Researcher: The target is a plasmid stabilization protein from Gammaproteobacteria: MSKVEVTQVAVQSLTMLSRYMAEFISPADALKVVSQLLNLSQQRLSDNPLQFPLCHELERLGVMDYRQITVDKYKILYRYDPSLDTAFITAFMRQKQSAQQLLIDYTLLSR

The starting binder is an antibody Fv: VH: EVQLVESGGNLVQPGGSLRLSCEVSGFKLPNNVMSWVRQAPGQGLEWLSIIFPPGTTFYAESVKDRFTISRPDSKNTLYLQMNSLRAEDTGTYFCARGDGDIEFGMDVWGQGTTVTVSS VL: DIQMTQSPSSLSASVGDRVTITCQASQDSRNSLNWYQQKPGKAPKLLIYGADKLQTGVSSKFSGSGSGTHFTLTISSLQPEDIATYYCQQYMGLTYSFGGGTKVEIK

Predicted complex (target, then binder):
């Protein structure tokens, strides 16, 4: 089974997603979604990190490093390193949220 | 019976480090949401950190980058590594369990362990 | 950050009195509020979750109400074993915060 790691950018994006969801669904349901996204990504990526397609938005820009899990109204951005047999979860976001913009925002914030 | 027992509280100097332990019995630690909460002498409760299965962590801004919550898979023990300690970190530290069926309310608490940061 | 303002900070009441404690959130918190009881020298105990839901094993003399920015905890008939400090705690998002506490005493 492959290793799965949640990056600091993913933690930051999940925190913001949780705050967003709490305004539109109950805060309790937002926490349940957080738990479900974490469990799903861990289970599916540890089982087969290559089962999901490349991130369509980033692929169009020539960036082939990222794959995407689509779950209901959400998407999970990750990349897989075969040399480490490890999936690195990079971001959690709403399905319609731009992956490019999110990576830009968190790169600027992490500086 | 479900129990949480904290240990490792001590007197330390400012800038020092300390590792707190929370021994768990009556349930498996990796299947629960766990938090650390502290209480300064004569003061209210302050949430510090939470860990979700399978191991994702979140922190209060007051302790971010200084404190690390962890739970090694092979142990029924939750840890809080505290670095760069300050006088305002003085207090009683509790570990607590959150259950998704009760909206992650902290339904089980340890008795607490006391940390004093003083020169 | 959602700041929780709890009032009163302390109160004294007679045995058998109905006691009400309030929490005010700085922002709309929906129903994301828990209530805890802490007796001197002890760990907190969960009483109410989701603003108005009674935790298993907790006496029905405790009840919670409210949503949005205003929440109340009610003790229907105060008894000596209810001497404690009571805390509200919001959980909107992944950053929790507690109210400052209400110390309840018997006259």
């Amino acid at each position: 089974m492959s290793k799965v790691e949640v990056t600091q950018v993913a933690v930051q994006s999940l925190t913001m997603l949780s705050r967003y969801m709490a305004e539109f669904i109950s805060p309790a349901d937002a926490l349940k979604v957080v738990s479900q996204l974490l469990n799903l990504s861990q289970q599916r990526l540890s089982d087969n990190p290559l089962q999901f397609p490349l991130c369509h938005e980033l692929e169009r820009l020539g960036v082939m490093d990222y794959r995407q899990i689509t779950v209901d109204k959400y998407k999970i951005l990750y990349r897989y390193d075969p040399s480490l047999d490890t999936a690195f979860i990079t971001a959690f976001m709403r399905q319609k949220q731009s992956a490019q913009q999110l990576l830009i925002d968190y790169t600027l914030l992490s500086r | 019976e479900v129990q949480l027992v904290e240990s490792g509280g001590n007197l330390v100097q400012p800038g020092g480090s300390l590792r707190l332990s929370c021994e768990v019995s009556g349930f498996k630690l990796p299947n629960n949401v766990m938090s650390w909460v502290r209480q300064a002498p004569g003061q209210g409760l302050e949430w510090l950190s939470i860990i979700f299965p399978p191991g994702t962590t979140f922190y209060a801004e007051s302790v971010k980058d200084r404190f690390t919550i962890s739970r090694p898979d092979s142990k029924n023990t939750l840890y809080l590594q505290m670095n760069s300690l300050r006088a305002e970190d003085t207090g009683t530290y509790f570990c607590a369990r959150g259950d998704g069926d009760i909206e992650f309310g902290m339904d089980v608490w340890g008795q607490g362990t006391t940390v004093t940061v003083s020169s | 950050d959602i700041q929780m303002t709890q009032s009163p900070s302390s109160l004294s009441a007679s045995v058998g009195d109905r006691v009400t404690i309030t929490c005010q959130a700085s922002q709309d918190s929906r129903n994301s509020l828990n209530w805890y009881q802490q007796k001197p020298g002890k760990a907190p105990k969960l009483l109410i979750y989701g603003a108005d839901k009674l935790q298993t094993g907790v006496s029905s003399k405790f009840s919670g109400s409210g949503s949005g920015t205003h929440f109340t905890l009610t003790i229907s008939s105060l008894q000596p074993e209810d001497i404690a400090t009571y805390y509200c705690q919001q959980y909107m998002g992944l950053t929790y915060s507690f109210g400052g506490g209400t110390k309840v005493e018997i006259k």

Where do they meet?

Modeller: On a mostly helical surface, where the antibody's loops cover nonpolar target residues including Val11, Pro27, Leu31, Val34 and Leu38. HC and LC mark the antibody's heavy and light chains, each numbered sequentially, and unmarked residues are the target's. Nothing here is measured in a lab: the structures are computed, and each effect is judged from the predicted interface. Every variant is compared with the parent, the best design so far.

Researcher: What does HC Phe52Leu + Gly100Ala + Phe104Ile do?

Modeller: It is expected to hurt. In the parent, HC Phe52 rests on Val34 and Leu38, HC Phe104 covers Leu31 and Lys32, and HC Gly100 grazes Lys32. The variant has no reliable placement. Smaller side chains may cover the helix less well than the two rings, but no replacement is isolated.

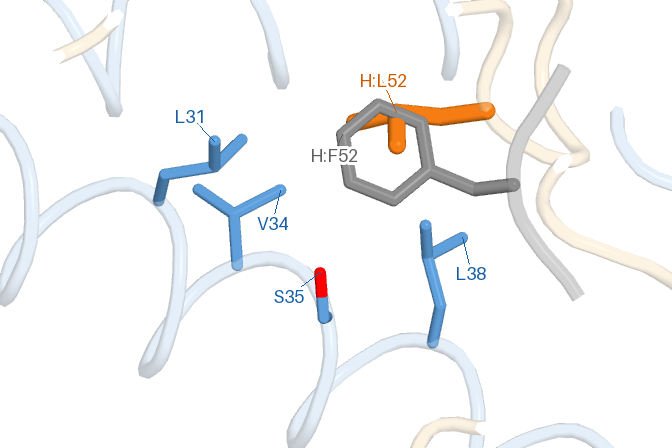
HC Phe52Leu beside Leu31, Val34, Ser35 and Leu38, with the old side chain gray, the new one orange and the target's residues blue. Here and below, any dashes link polar atoms that lie close in one sampled model; the description keeps to bonds found in a majority of the models.

Researcher: And HC Phe52Leu + LC Tyr91Gln + Leu94Ile?

Modeller: This is also expected to hurt, and its position on the target is uncertain. LC Tyr91 normally lies against Ala28 and Leu31, and LC Leu94 against Thr15, Ser18, Leu31 and Val34. Again two aromatic rings go, which may matter, though the three effects cannot be separated.

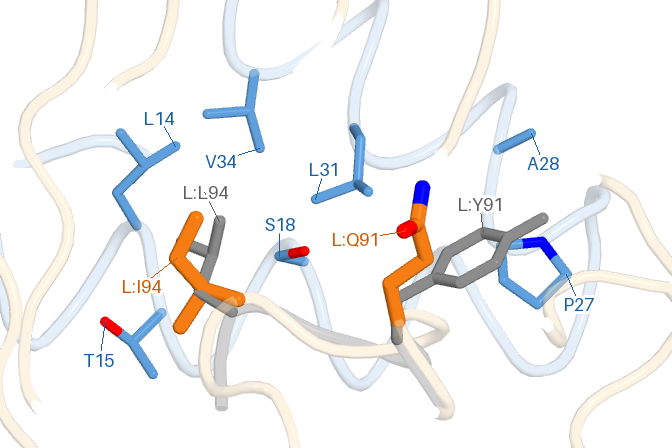
LC Leu94Ile and Tyr91Gln laid onto the parent's pose, near Thr15, Ser18, Ala28, Leu31 and Val34.

Researcher: How about HC Asn31Ser + Thr56Ile?

Modeller: The pair is expected to hurt. HC Asn31 has no lasting contact, while HC Thr56 sits against Leu38. Isoleucine adds bulk and removes a hydroxyl there, but without a dependable structure the cause stays open.

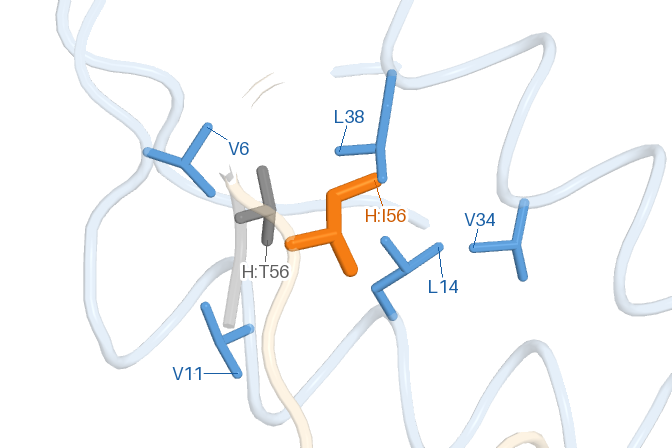
HC Thr56Ile laid onto the parent's pose, near Val6, Val11 and Leu38.

Researcher: What about HC Phe52Tyr alone?

Modeller: That one added hydroxyl is expected to hurt, and the binding arrangement becomes unclear. The parent's ring in CDR-H2 meets Val34 and Leu38, whose side chains cannot hydrogen bond, so a hydroxyl may be crowded or left without a partner.

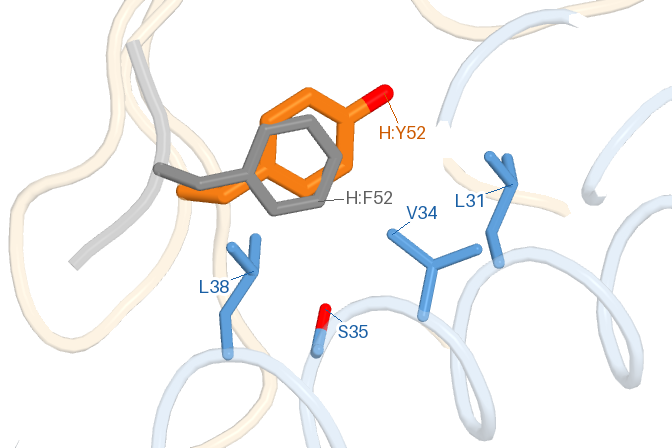
HC Phe52Tyr beside Leu31, Val34, Ser35 and Leu38.

Researcher: And within HC Phe52Tyr + Phe58Leu + LC Arg30Tyr?

Modeller: The combination is expected to hurt, with no clear docking. HC Phe58 ordinarily covers Val11, and LC Arg30 touches Pro27 and hydrogen bonds to the backbone of Glu23 and Ile25. Since HC Phe52Tyr is unfavorable alone, this says little about the other two.

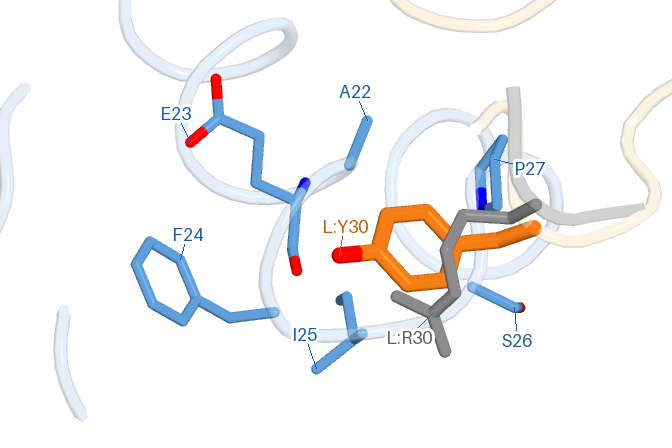
LC Arg30Tyr laid onto the parent's pose, near Glu23, Ile25 and Pro27.

Researcher: What happens with HC Pro54Ala + Gly100Glu?

Modeller: It is expected to help, and becomes the parent. HC Pro54 touches Leu38 and Gln42, whereas the alanine meets Leu38 and Asn39. HC Glu100 in CDR-H3 lies against Lys32, which glycine only brushes, and HC Thr56 gains Val6. Opposite charges may attract at Lys32, and losing proline may let CDR-H2 settle, but neither replacement can take sole credit.

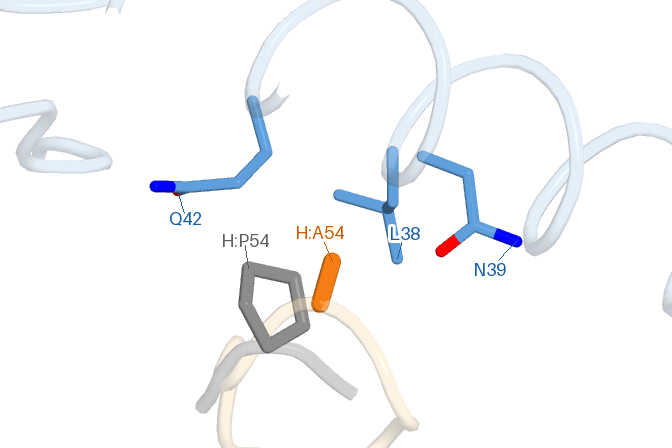
HC Pro54Ala beside Leu38, Asn39 and Gln42.

Researcher: What of HC Pro53Tyr?

Modeller: Expect it to hurt badly. The proline in CDR-H2 only skims Ser35 and Asn39, yet with tyrosine the antibody has no trustworthy placement. A broad, rigid ring may not fit between the loop and that helix.

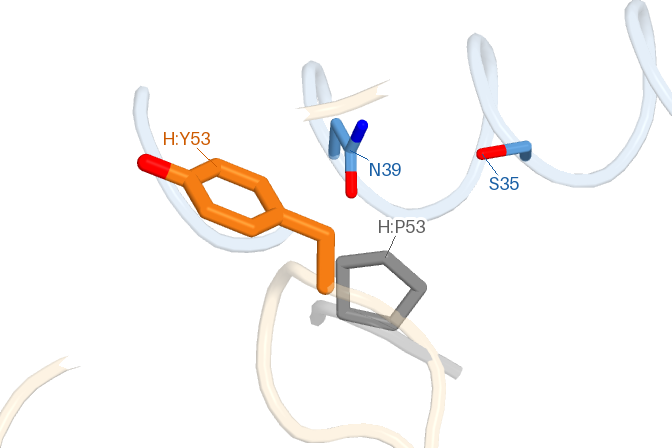
HC Pro53Tyr beside Ser35 and Asn39.

Researcher: And HC Thr57Ser + LC Ser32Tyr + Leu94Phe?

Modeller: These are expected to hurt a great deal, leaving the complex unresolved. In the parent, HC Thr57 grazes Val11, LC Ser32 meets Pro27, and LC Leu94 nestles among Leu14, Thr15, Ser18, Leu31 and Val34. Either new ring could overfill its space.

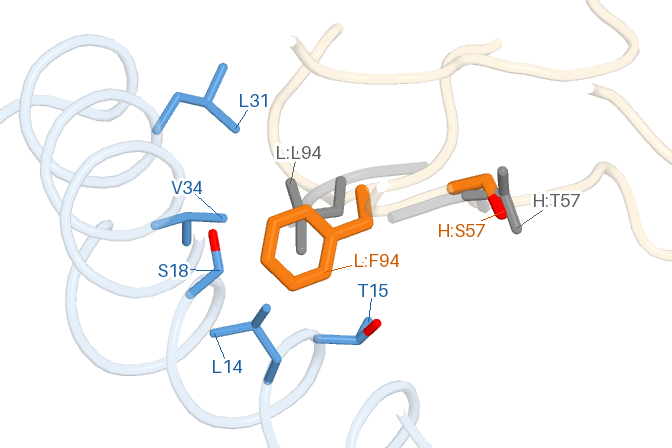
LC Leu94Phe and HC Thr57Ser laid onto the parent's pose, with Leu14, Thr15, Ser18, Leu31 and Val34.

Researcher: What does LC Ser29Ile do?

Modeller: It is expected to help, so it is carried forward. Serine and isoleucine both make only glancing contact with Pro27. Nearby, LC Met92 gains Pro27, LC Tyr91 loses it, and LC Leu94 loses Leu31. These shifts do not explain the gain, which might come from the shape of CDR-L1.

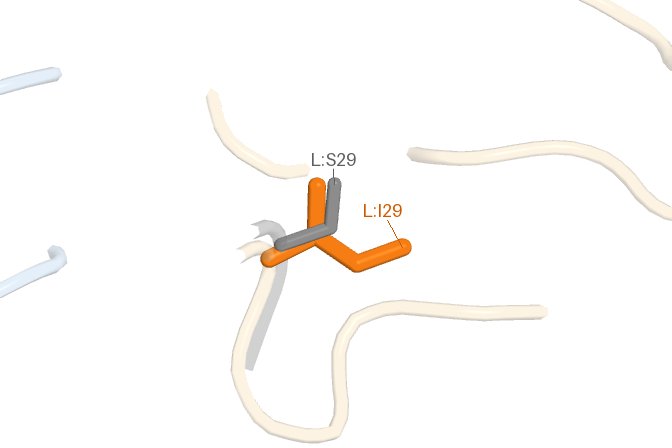
LC Ser29Ile, with no target residue close enough to be drawn.

Researcher: How does HC Ala54Gly fare?

Modeller: Removing that methyl group is expected to hurt. Alanine rests on Leu38, while glycine merely brushes Asn39 and Gln42, and HC Thr56 loses Val6. A small side chain here probably fills space and steadies the loop.

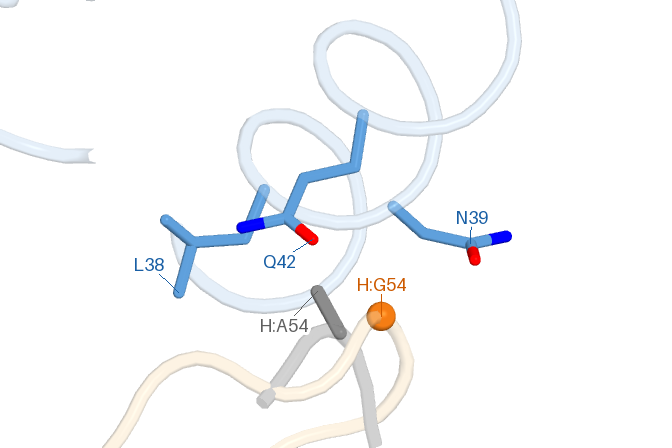
HC Ala54Gly beside Leu38, Asn39 and Gln42.

Researcher: And HC Thr56Ile + LC Met92Leu?

Modeller: Together they are expected to hurt severely, and no convincing arrangement emerges. The parent sets HC Thr56 against Val6 and Leu38, and LC Met92 against Ala22 and Pro27. Isoleucine is bulkier than threonine and leucine less pliable than methionine, so either may fit poorly.

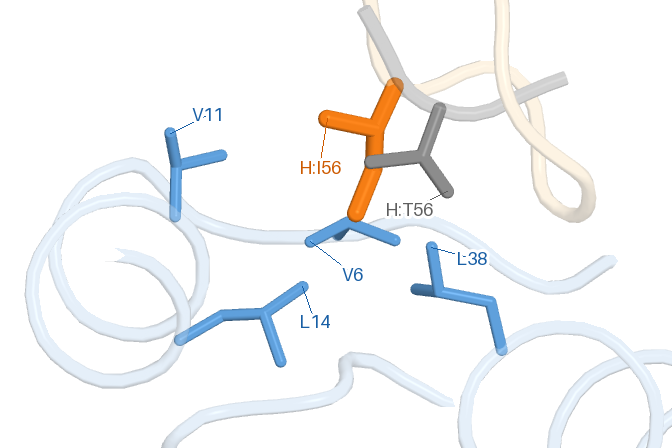
HC Thr56Ile near Val6, Val11, Leu14 and Leu38.

Researcher: What about HC Thr56Ile + Glu103Tyr?

Modeller: This too is expected to hurt greatly, with the docking in doubt. HC Glu103 lies on Ala28 in the parent, and tyrosine swaps its charge for a ring. HC Thr56Ile recurs in unfavorable variants, which makes it suspect, although it never appears alone.

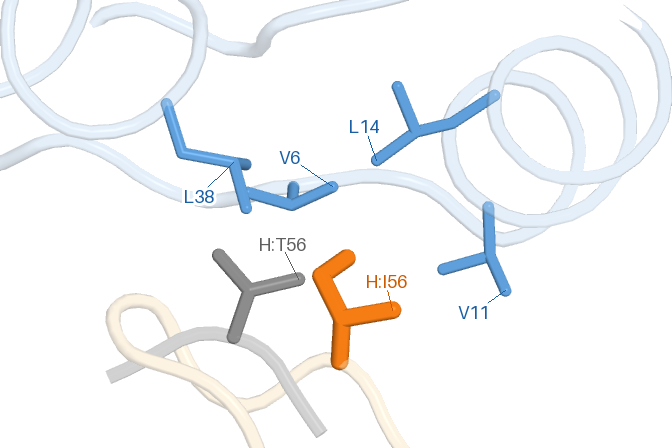
HC Thr56Ile beside Val6, Val11, Leu14 and Leu38.

Researcher: And LC Leu94Ile by itself?

Modeller: It is expected to help, and joins the parent. The isoleucine in CDR-L3 keeps Leu14, Ser18 and Val34 but gives up Thr15, while LC Met92 gains Glu23. With the same size and different branching, it may suit the hollow between the helices better. Its earlier setback may reflect the accompanying replacements or the different parent.

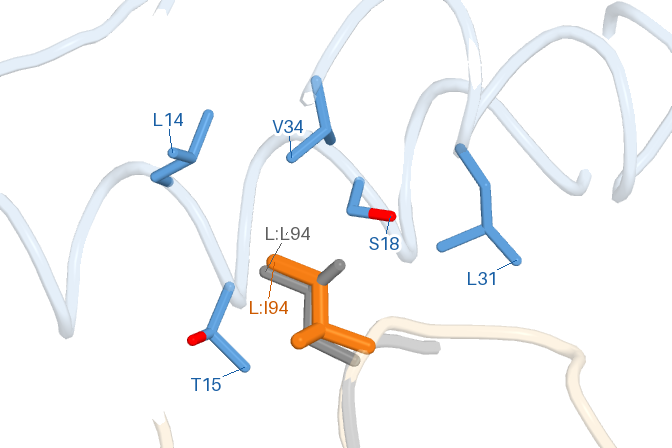
LC Leu94Ile among Leu14, Thr15, Ser18, Leu31 and Val34.

Researcher: What comes of HC Phe58Met + LC Ser32Asn?

Modeller: The pair is expected to hurt substantially, and cannot be placed with any certainty. It removes the ring covering Val11 and puts a larger polar group where LC Ser32 meets the nonpolar Pro27. Either could be responsible.

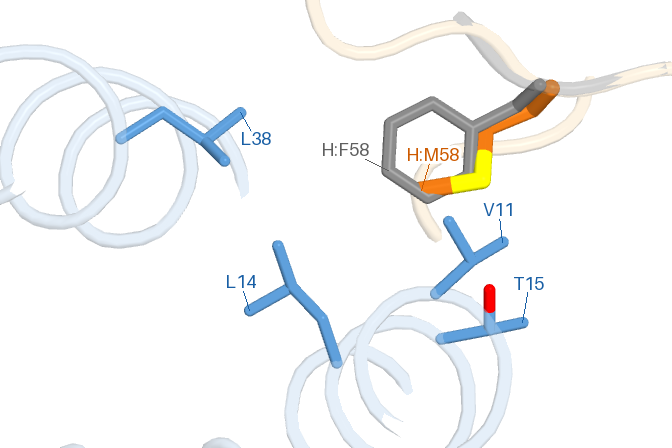
HC Phe58Met laid onto the parent's pose, near Val11, Leu14, Thr15 and Leu38.

Researcher: And HC Pro53Lys + LC Arg30Tyr + Ser32Leu?

Modeller: This is expected to help, and all three are kept. The parent's LC Arg30 hydrogen bonds to the backbone of Ala22 and Ile25; tyrosine instead lies on Ala22, keeps Pro27 and hydrogen bonds to Glu23. LC Leu32 reaches Leu31 as well as Pro27, plausibly a better nonpolar match than serine. HC Lys53 only grazes Asn39, and may bend away where a ring cannot.

The antibody also shifts. HC Ala54 trades Leu38 for Gln42, HC Thr56 leaves Val6 and hydrogen bonds to Gln42, HC Phe58 picks up Val6, and HC Phe52 loses Val34. The credit belongs to the set.

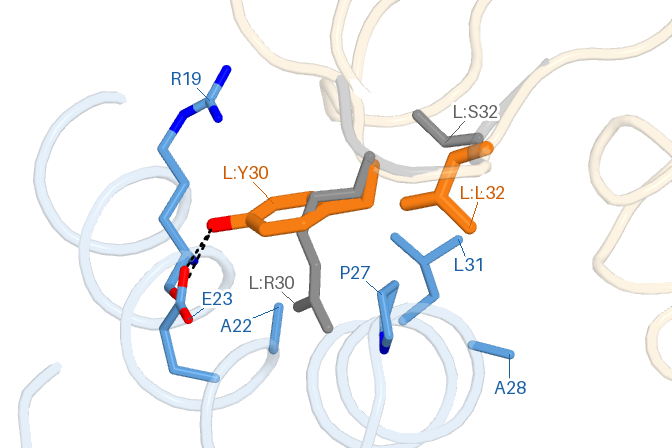
LC Arg30Tyr and Ser32Leu, with the old binder laid onto the new pose, near Ala22, Glu23, Pro27 and Leu31.

Researcher: Which design is best overall?

Modeller: That one, carrying HC Pro53Lys + Pro54Ala + Gly100Glu and LC Ser29Ile + Arg30Tyr + Ser32Leu + Leu94Ile. Its interface is confidently modelled and expected to be far better than the starting one: VH: EVQLVESGGNLVQPGGSLRLSCEVSGFKLPNNVMSWVRQAPGQGLEWLSIIFKAGTTFYAESVKDRFTISRPDSKNTLYLQMNSLRAEDTGTYFCARGDEDIEFGMDVWGQGTTVTVSS VL: DIQMTQSPSSLSASVGDRVTITCQASQDIYNLLNWYQQKPGKAPKLLIYGADKLQTGVSSKFSGSGSGTHFTLTISSLQPEDIATYYCQQYMGITYSFGGGTKVEIK

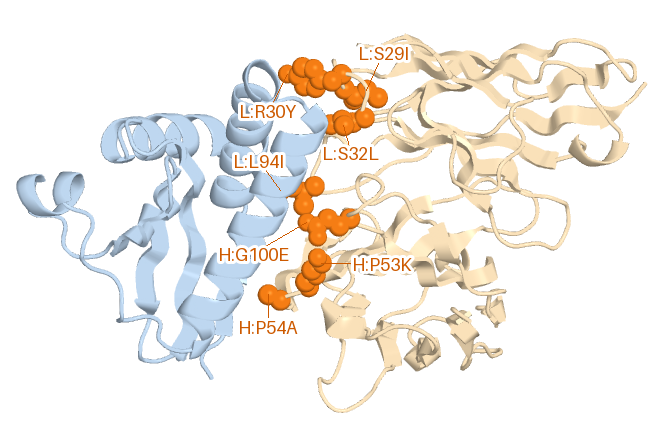
The whole final complex, with the target pale blue, the binder pale orange and side chains that differ from the start as orange spheres.

Researcher: What does this target want from a binder?

Modeller: The predictions favor closely fitted nonpolar side chains across the helices. HC Phe52 covers Ser35 and Leu38, HC Phe58 covers Val6, Val11 and Leu38, and HC Phe104, LC Tyr91 and LC Leu32 gather on Leu31. Aliphatic residues suit CDR-L3, with LC Ile94 on Val11 and Leu14 and LC Met92 on Ser18 and Arg19.

Around that core, they favor hydrogen bonds: HC Thr56 to Gln42, the backbone of a small HC Ala54 to Asn39, LC Tyr30 to Glu23, and LC Gln27 and the LC Asp28 backbone to Arg19. They also favor LC Ile29, perhaps indirectly, and HC Glu100 as part of a pair.

They disfavor tyrosine at HC 52 or 53 and glycine at HC 54. On weaker evidence, from combined replacements only, they also argue against isoleucine at HC 56, rings at LC 32 or 94, and giving up the interface's existing aromatic residues.